# Substitutions in a nanobody against a DUF503 protein

The target was a DUF503 domain-containing protein from a Bacillota bacterium.

Target sequence: MYVLSCLVTVCVLGSESLKDKRKVVKSIIERLKAKFNLSVAEIGLQESRCDAEIGCAVVSNDPGFAHNVIEAAVRFIESDCRVEVLKIDRI

Starting nanobody, numbered sequentially along the chain: QVQLQESGGGLVQAGGSLRLSCVASGRTFSILRMVWFRQAPGKERKFVAAINRKGIFYAESVKGRFTISRDNAKNTVHLQMNSLKPEDTAVYYCHSFSLRLLESYWGKGTQVTVSS

This is the structural model for those sequences.
């Protein structure tokens, strides 16, 4: 059994309030859930007006598949024009 | 490895202009996004301007005064800063994310000081 996870730190571009940031982050999380078979949530920086930490995790008996899902999720987040990916941490 | 280097900072009077440059270099380089951030002493780092695949974006505080542009031949992104105000005083950083390496890169920063 392989469990892979990552933390993706993003900046919501042009965000001026916690409400603006949270709306964008919630949208990204819901789209990730709809597109990928993974667990995802906002797990840090909840009080930052611009930045957010998005946690992703996948379980599989195939480590190559698990890596591909995590990579695809990061690419999906990066493709959103409303955010900039600041860093990725493996955990 | 990607390396980012900012230049063009300095001291300028309010109402003046500066042009910042961020030069990207390295073994493998893919500039899909380049973002300018700034950080005043004791403050959180804040978004200024971005250029990416879907367009150009500005923080509300700099719209109409700052212009971001890209010179792909020189692997350089510029930030033209006009009508500078004392509140624009900060260290300006450029940032890029490599999709191939899944890595974030930051420059060392360039100081901009706007005197009244």
């Amino acid at each position: 059994m392989y469990v892979l996870s990552c933390l993706v730190t993003v900046c919501v571009l042009g965000s001026e309030s916690l409400k603006d940031k949270r709306k964008v982050v919630k949208s990204i999380i819901e789209r990730l859930k709809a597109k990928f078979n993974l667990s995802v949530a906002e797990i840090g920086l909840q009080e930052s007006r611009c930045d957010a930490e998005i946690g992703c995790a996948v379980v599989s008996n195939d480590p190559g598949f698990a890596h591909n899902v995590i990579e695809a999720a990061v690419r999906f987040i990066e493709s959103d024009c409303r955010v900039e990916v600041l860093k990725i941490d493996r955990i | 490895q990607v390396q980012l280097q900012e230049s063009g900072g300095g001291l300028v009077q309010a109402g003046g202009s500066l042009r910042l440059s961020c030069v990207a270099s390295g073994r493998t380089f893919s500039i899909l996004r380049m973002v300018w951030f700034r950080q005043a002493p004791g403050k959180e780092r804040k978004f200024v301007a971005a250029i990416n695949r879907k367009g150009i974006f500005y923080a509300e505080s700099v719209k109409g005064r700052f212009t971001i542009s890209r010179d792909n031949a020189k692997n350089t992104v510029h930030l033209q800063m006009n009508s500078l105000k004392p509140e624009d005083t900060a260290v300006y950083y450029c940032h890029s994310f490599s999709l191939r390496l899944l890595e974030s890169y930051w420059g060392k920063g360039t100081q901009v000081t706007v005197s009244s």

All structures and outcomes here were computed rather than measured, with each effect judged from a predicted model of the interface.

## V35N+S96H

In the starting nanobody, V35 in CDR1 packed against the target's E84, which S96 in CDR3 only grazed. With both replaced, the modelled interface deteriorated, and the start remained the running best.

N35 scarcely reached E84, H96 found no stable partner, and the binder's H95 lost its hydrogen bond and packing with E84. Disturbing the fit around that glutamate probably outweighed the contacts gained elsewhere.

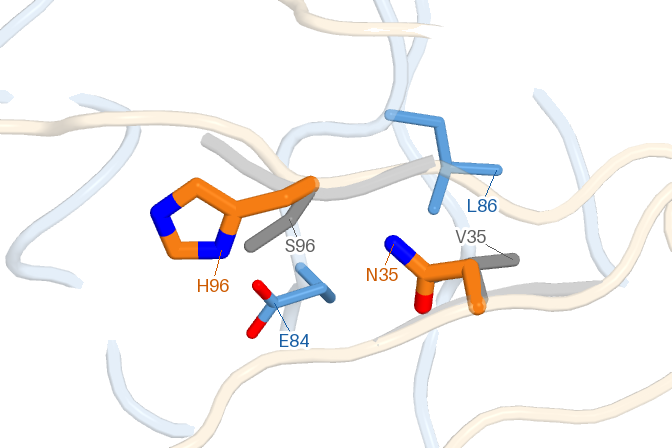
V35N+S96H near target E84 and L86, with the old binder laid onto the new pose (old side chains gray, new ones orange, target residues blue). Throughout, dashed lines are the polar contacts of just the one model drawn; some don't hold up in repeat predictions, and the text doesn't count them.

## R53T+S104N

R53 in CDR2 had no regular contact, while S104 in CDR3 hydrogen-bonded to the backbone of target L86. The modelled interface held level, and neither substitution was kept.

The nanobody adopted a different pose, with N104 bonding to target D89 and the I88 backbone, and T53 still unengaged. One set of polar contacts seems to have replaced another.

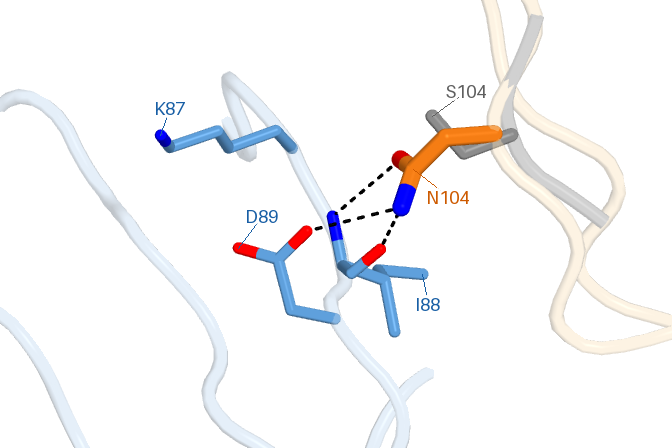
S104N beside target K87, I88 and D89, with the old binder laid onto the new pose.

## L102F

L102 in CDR3 rested against the target's I88. Phenylalanine left the modelled interface essentially unchanged, so leucine stayed.

The larger ring reached target E71 and V74 as well as I88, but the binder's F97 lost contact with target E78. There was apparently room for bulk here, though little reward for it.

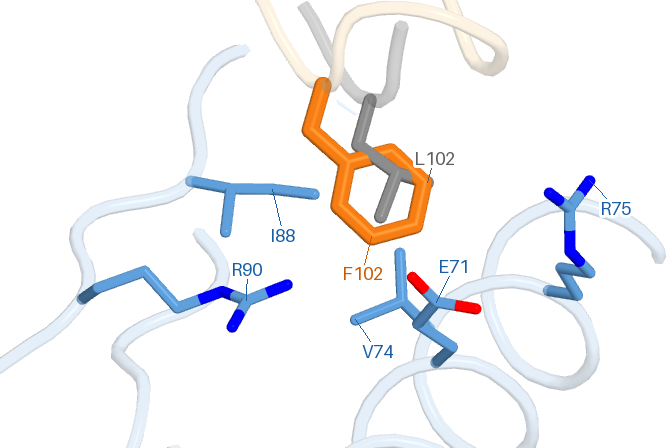
L102F among target E71, V74, R75, I88 and R90.

## K54S+S104L

K54 in CDR2 lay against target C81, and S104 held its hydrogen bond to the L86 backbone. This pair made the modelled interface deteriorate and was dropped.

S54 still touched C81. L104 packed along target V85, L86 and K87 without the hydrogen bond, and the binder's L99 left target R75. Nonpolar packing may have been a poor substitute for a bond to the strand's backbone.

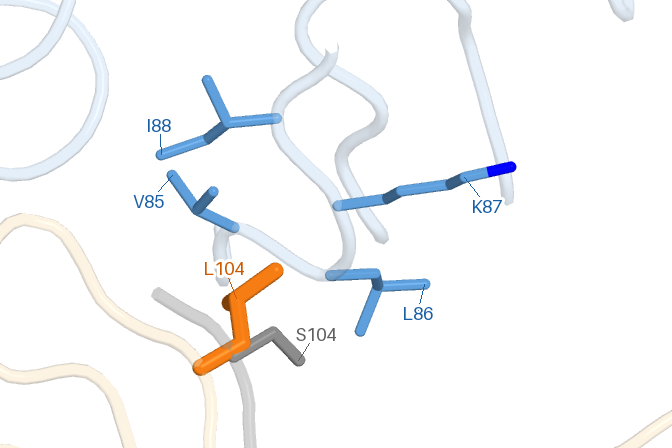
S104L alongside target V85, L86, K87 and I88.

## N52Q+S96P

N52 in CDR2 made only glancing contact with target C81, as S96 did with E84. The modelled interface deteriorated sharply, leaving the running best as it was.

No reliable pose emerged, so contacts could not explain the result. Proline restricts the backbone and lacks an amide hydrogen, and it may have distorted the base of CDR3, between the binder's H95 and F97.

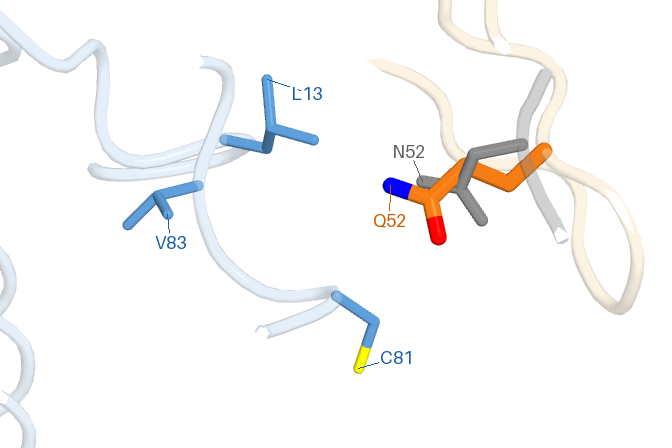
N52Q near target L13, C81 and V83, with the variant laid onto the earlier design's pose.

## R53N+L102Y

R53 had no lasting partner, and L102 touched target I88. Replacing them made no appreciable difference to the modelled interface, and the design was set aside.

N53 stayed uninvolved. Y102 packed against I88 and R90 on the target, while the binder's H95 lost its hold on E84. Gains and losses may have cancelled.

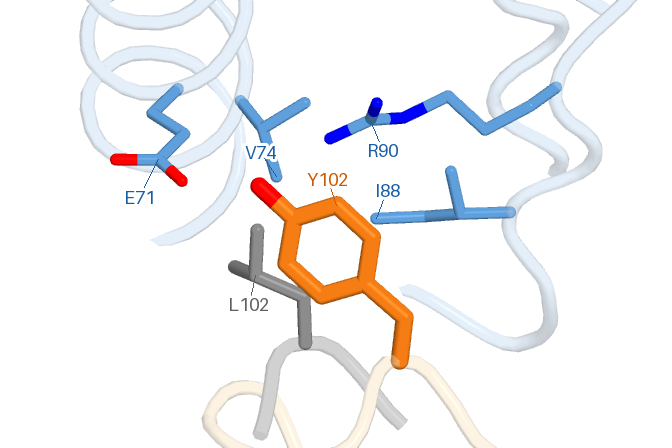
L102Y among target E71, V74, I88 and R90.

## N52R+L102Q

N52 just brushed target C81, and L102 leaned on I88. With these substitutions the modelled interface improved, and the design became the running best.

R52 formed a salt bridge with target E84 and hydrogen bonds to the backbone of C81 and V83. Arginine's long reach and positively charged, donor-rich tip suit an acid flanked by backbone carbonyls. Q102 kept the I88 contact, touched V74 and hydrogen-bonded to target R90. Both plausibly helped, but their contributions could not be separated.

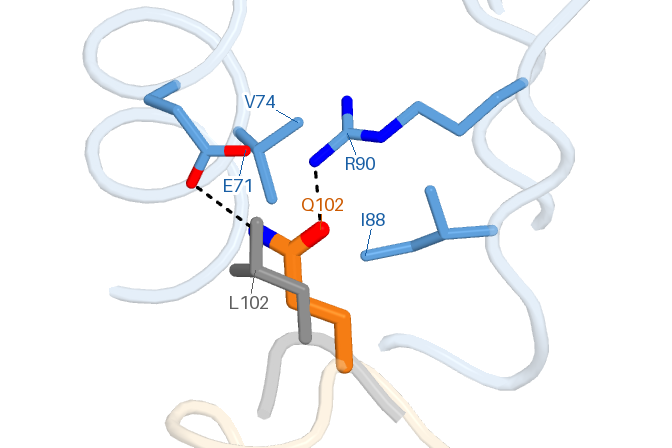
L102Q with target E71, V74, I88 and R90.

## V35R+S104R

V35 sat against target E84, while S104 both touched L86 and bonded to its backbone. Arginine at both sites brought a steep deterioration of the modelled interface, and neither was retained.

The complex could not be placed with confidence. Although a positive charge near E84 might look attractive, these long side chains probably crowded positions that had held small ones.

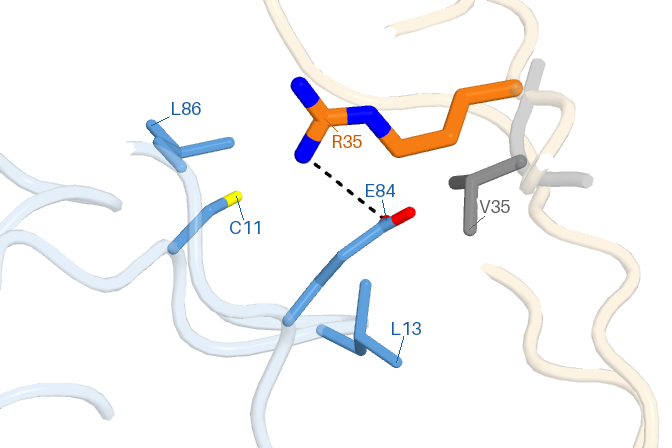
V35R near target C11, L13, E84 and L86.

## R52L+F97L

R52 engaged target E84 and the C81 and V83 backbone, and F97 in CDR3 covered target E78, V85 and I88. The modelled interface deteriorated severely with the leucines, which were discarded.

There was no dependable pose to inspect. Leucine can make none of arginine's side-chain bonds and offers less surface than phenylalanine, so either loss could have been responsible.

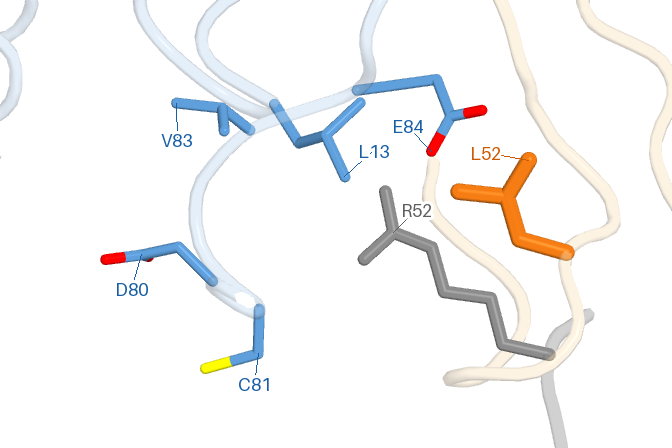
R52L near target L13, D80, C81, V83 and E84.

## R33K

R33 in CDR1 packed against target E78 and formed a salt bridge with it. On its own, the change to lysine improved the modelled interface, giving a new running best.

K33 preserved the salt bridge without the packing. The contacts did not explain the gain, although a slimmer cation may have fitted more easily near the binder's R52.

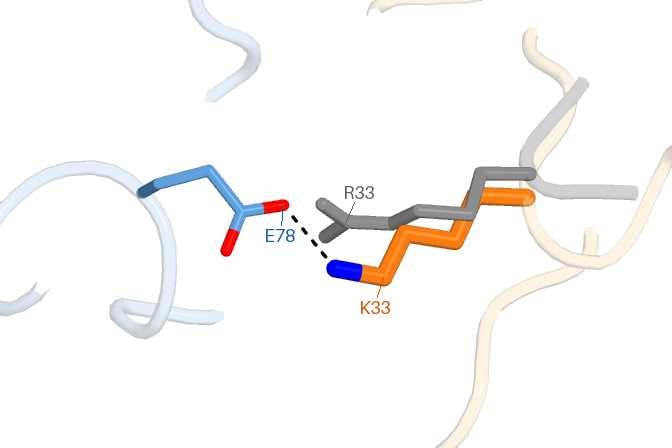
R33K and target E78.

## L99I

L99 in CDR3 lay against R75 and E78 on the target's helix. The modelled interface neither improved nor deteriorated, and leucine was retained.

I99 touched the same residues, suggesting that this surface accepted either branching pattern.

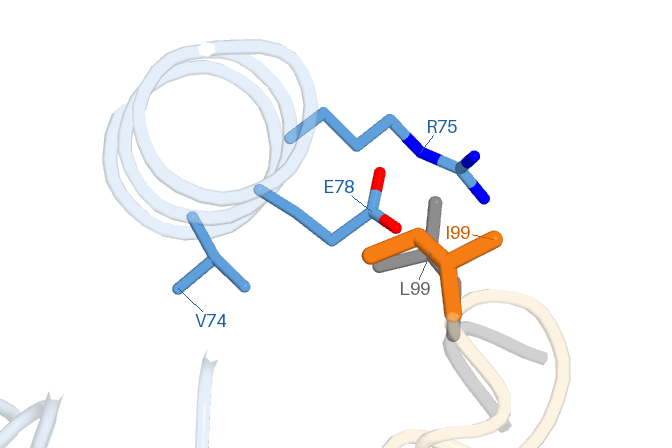
L99I beside target V74, R75 and E78.

## V35Y+S104I

V35 contacted target E84, and S104 bonded to the L86 backbone. A large deterioration of the modelled interface followed, so the running best stood.

The prediction gave no trustworthy pose. Tyrosine may have been too bulky, and isoleucine had no hydroxyl to offer the target's strand.

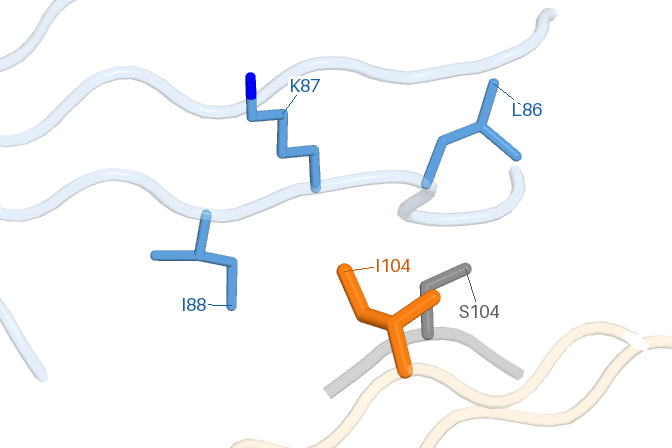
S104I near target L86, K87 and I88.

## M34I+F57K

Neither M34 in CDR1 nor F57 in CDR2 touched the target consistently. The modelled interface improved, and both substitutions were carried forward.

K57 packed against target L13, presumably using its hydrocarbon stem, and the binder's K54 gained a hydrogen bond to the backbone of target S79. I34 made no persistent contact, so any effect it had was probably indirect. Neither substitution could be credited alone.

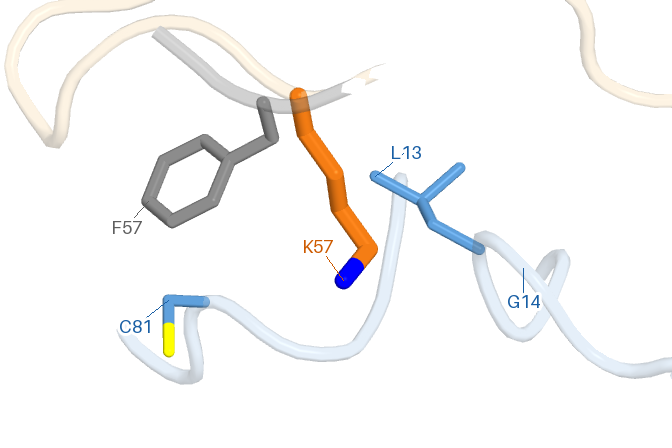
F57K near target L13, G14 and C81.

## S96Q+F97V

S96 skimmed target E84, while F97 spanned E78, V85 and I88. Here the modelled interface deteriorated greatly, and the pair was rejected.

Q96 had no stable contact, and V97 reached only V85. The binder's Q102 also lost its packing on I88 and a hydrogen bond to target E71, while framework R45 lost a salt bridge to target D51. Valine was probably too short to bridge helix and strand, though Q96 may have contributed.

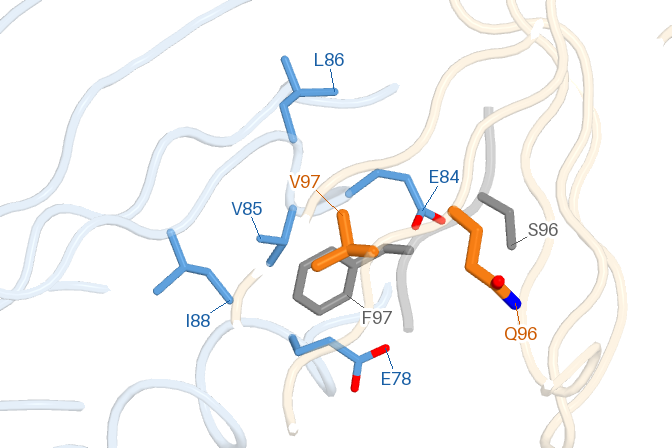
S96Q+F97V among target E78, E84, V85, L86 and I88.

## K54G+K57N

K54 touched target C81 and bonded to the S79 backbone, and K57 rested on L13. The modelled interface came out much the same, and the lysines stayed.

Neither G54 nor N57 kept a regular contact. Those CDR2 interactions therefore looked dispensable, a reason for caution in crediting them with the earlier gain.

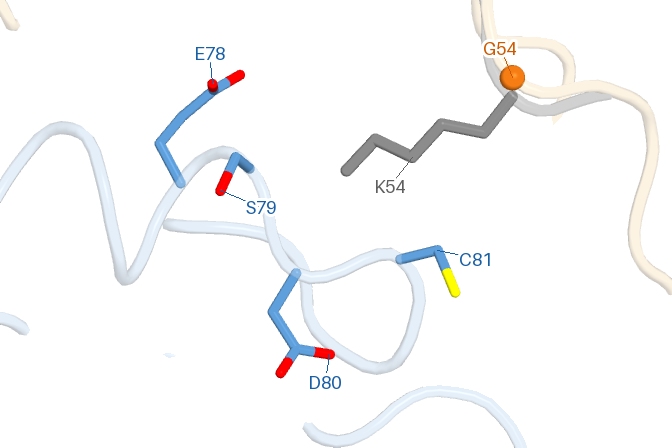
K54G near target E78, S79, D80 and C81.

## V35I+K57L

V35 packed against target E84, and K57 against L13. The result was a deterioration of the modelled interface, with neither substitution adopted.

Both new residues touched L13, and I35 still met E84. However, the binder's H95 lost its hydrogen bond to E84, and K54 its bond to the S79 backbone. Even one extra carbon at position 35 may have upset the fit around E84.

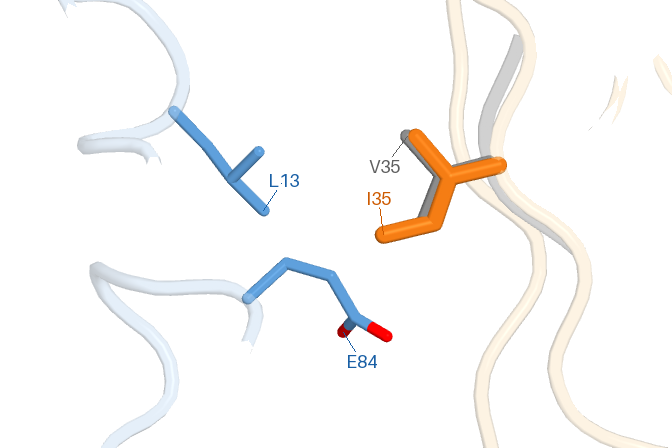
V35I with target L13 and E84.

## K57F+Q102L

K57 touched target L13, while Q102 packed on I88 and hydrogen-bonded to E71 and R90. Restoring the starting residues caused the modelled interface to deteriorate, so the running best was unchanged.

F57 had no steady partner, and L102 merely touched E71. Glutamine's amide can both donate and accept hydrogen bonds, which likely suited a site between an acid and a base, although the loss was not isolated to that position.

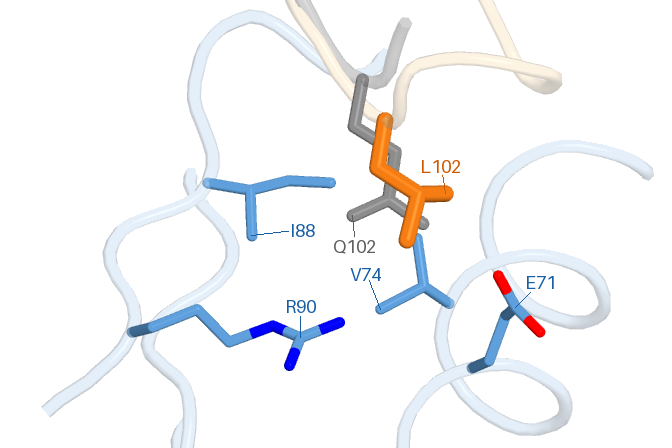
Q102L among target E71, V74, I88 and R90.

## K57R+S104R

K57 lay on target L13, and S104 packed and hydrogen-bonded at L86. The modelled interface deteriorated heavily, and both arginines were dropped.

R57 bonded to the L13 backbone, while R104 kept the L86 backbone bond and pressed against target K87. Meanwhile, the binder's Q102 lost I88 and R90, and K54 lost its S79 bond. A bulky cation beside K87 may have displaced CDR3, and keeping the L86 bond was evidently not enough.

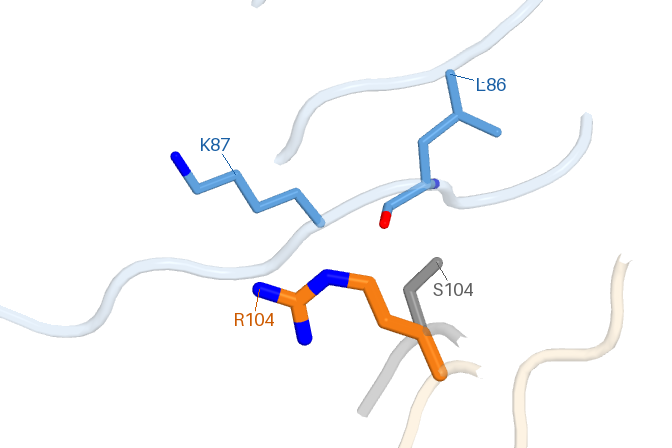
S104R beside target L86 and K87.

## F97Y+Q102Y

F97 contacted target E78, V85 and I88, and Q102 linked E71 and R90 while touching I88. With tyrosine at both positions, the modelled interface deteriorated, and the pair was not kept.

Y97 held V85 and I88 but lost E78. Y102 bonded to E71 and packed on V74 and I88, without the R90 bond. An earlier design had tolerated Y102, which hinted that the hydroxyl at 97 was at fault, though the background differed.

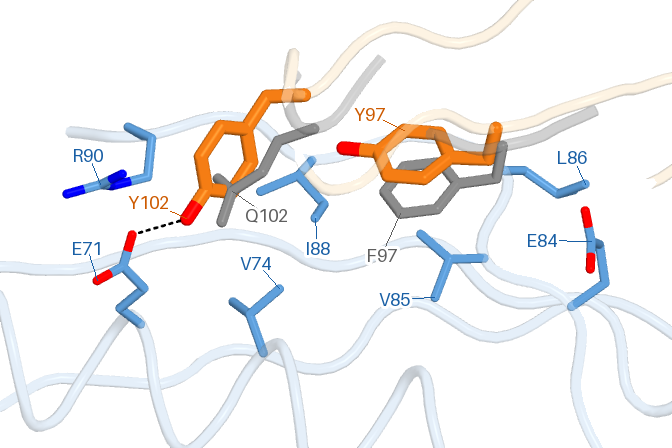
F97Y+Q102Y among target E71, V74, E84, V85, L86, I88 and R90.

## The best design and what this target wants

The best design carried R33K+M34I+N52R+F57K+L102Q. Its modelled interface was greatly improved over the start and was predicted with confidence.

Final sequence: QVQLQESGGGLVQAGGSLRLSCVASGRTFSILKIVWFRQAPGKERKFVAAIRRKGIKYAESVKGRFTISRDNAKNTVHLQMNSLKPEDTAVYYCHSFSLRLQESYWGKGTQVTVSS

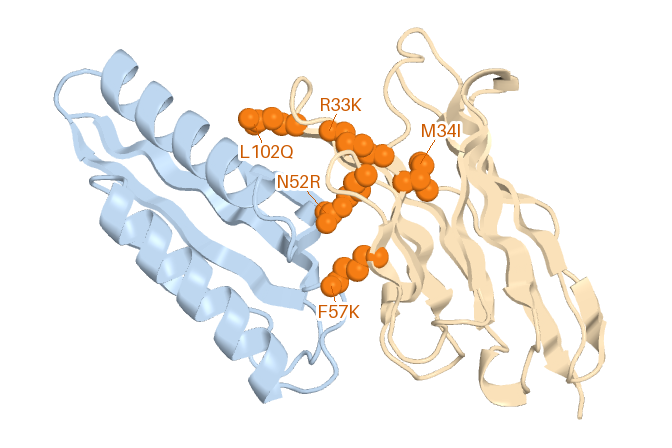
The final complex, with the target pale blue, the binder pale orange and side chains that differ from the start shown as orange spheres.

The predictions favored a close fit along the target's strand from E84 to I88. The binder's V35, R52 and H95 surrounded E84, supplying compact packing, positive charge and hydrogen bonding, with R52 also reaching the nearby backbone. F97 provided a nonpolar ring between helix and strand, and the small, polar S104 bonded to the L86 backbone. Framework F37 and W106 covered target L86, and F47 covered L13 and G14.

Toward the edges, the models favored glutamine at binder position 102, between target E71 and R90, and accepted leucine or isoleucine at 99. Lysine beat arginine at 33, although its salt bridge was not among the final contacts. Binder positions 53, 54 and 57 appeared more forgiving.

The predictions argued against enlarging V35 or making it polar, disturbing S96, replacing F97, or putting a bulky or hydrophobic residue at 104. These changes all came in pairs, so individual blame remained uncertain. Overall, the models favored polar groups matched to the target's charges and backbone over added bulk.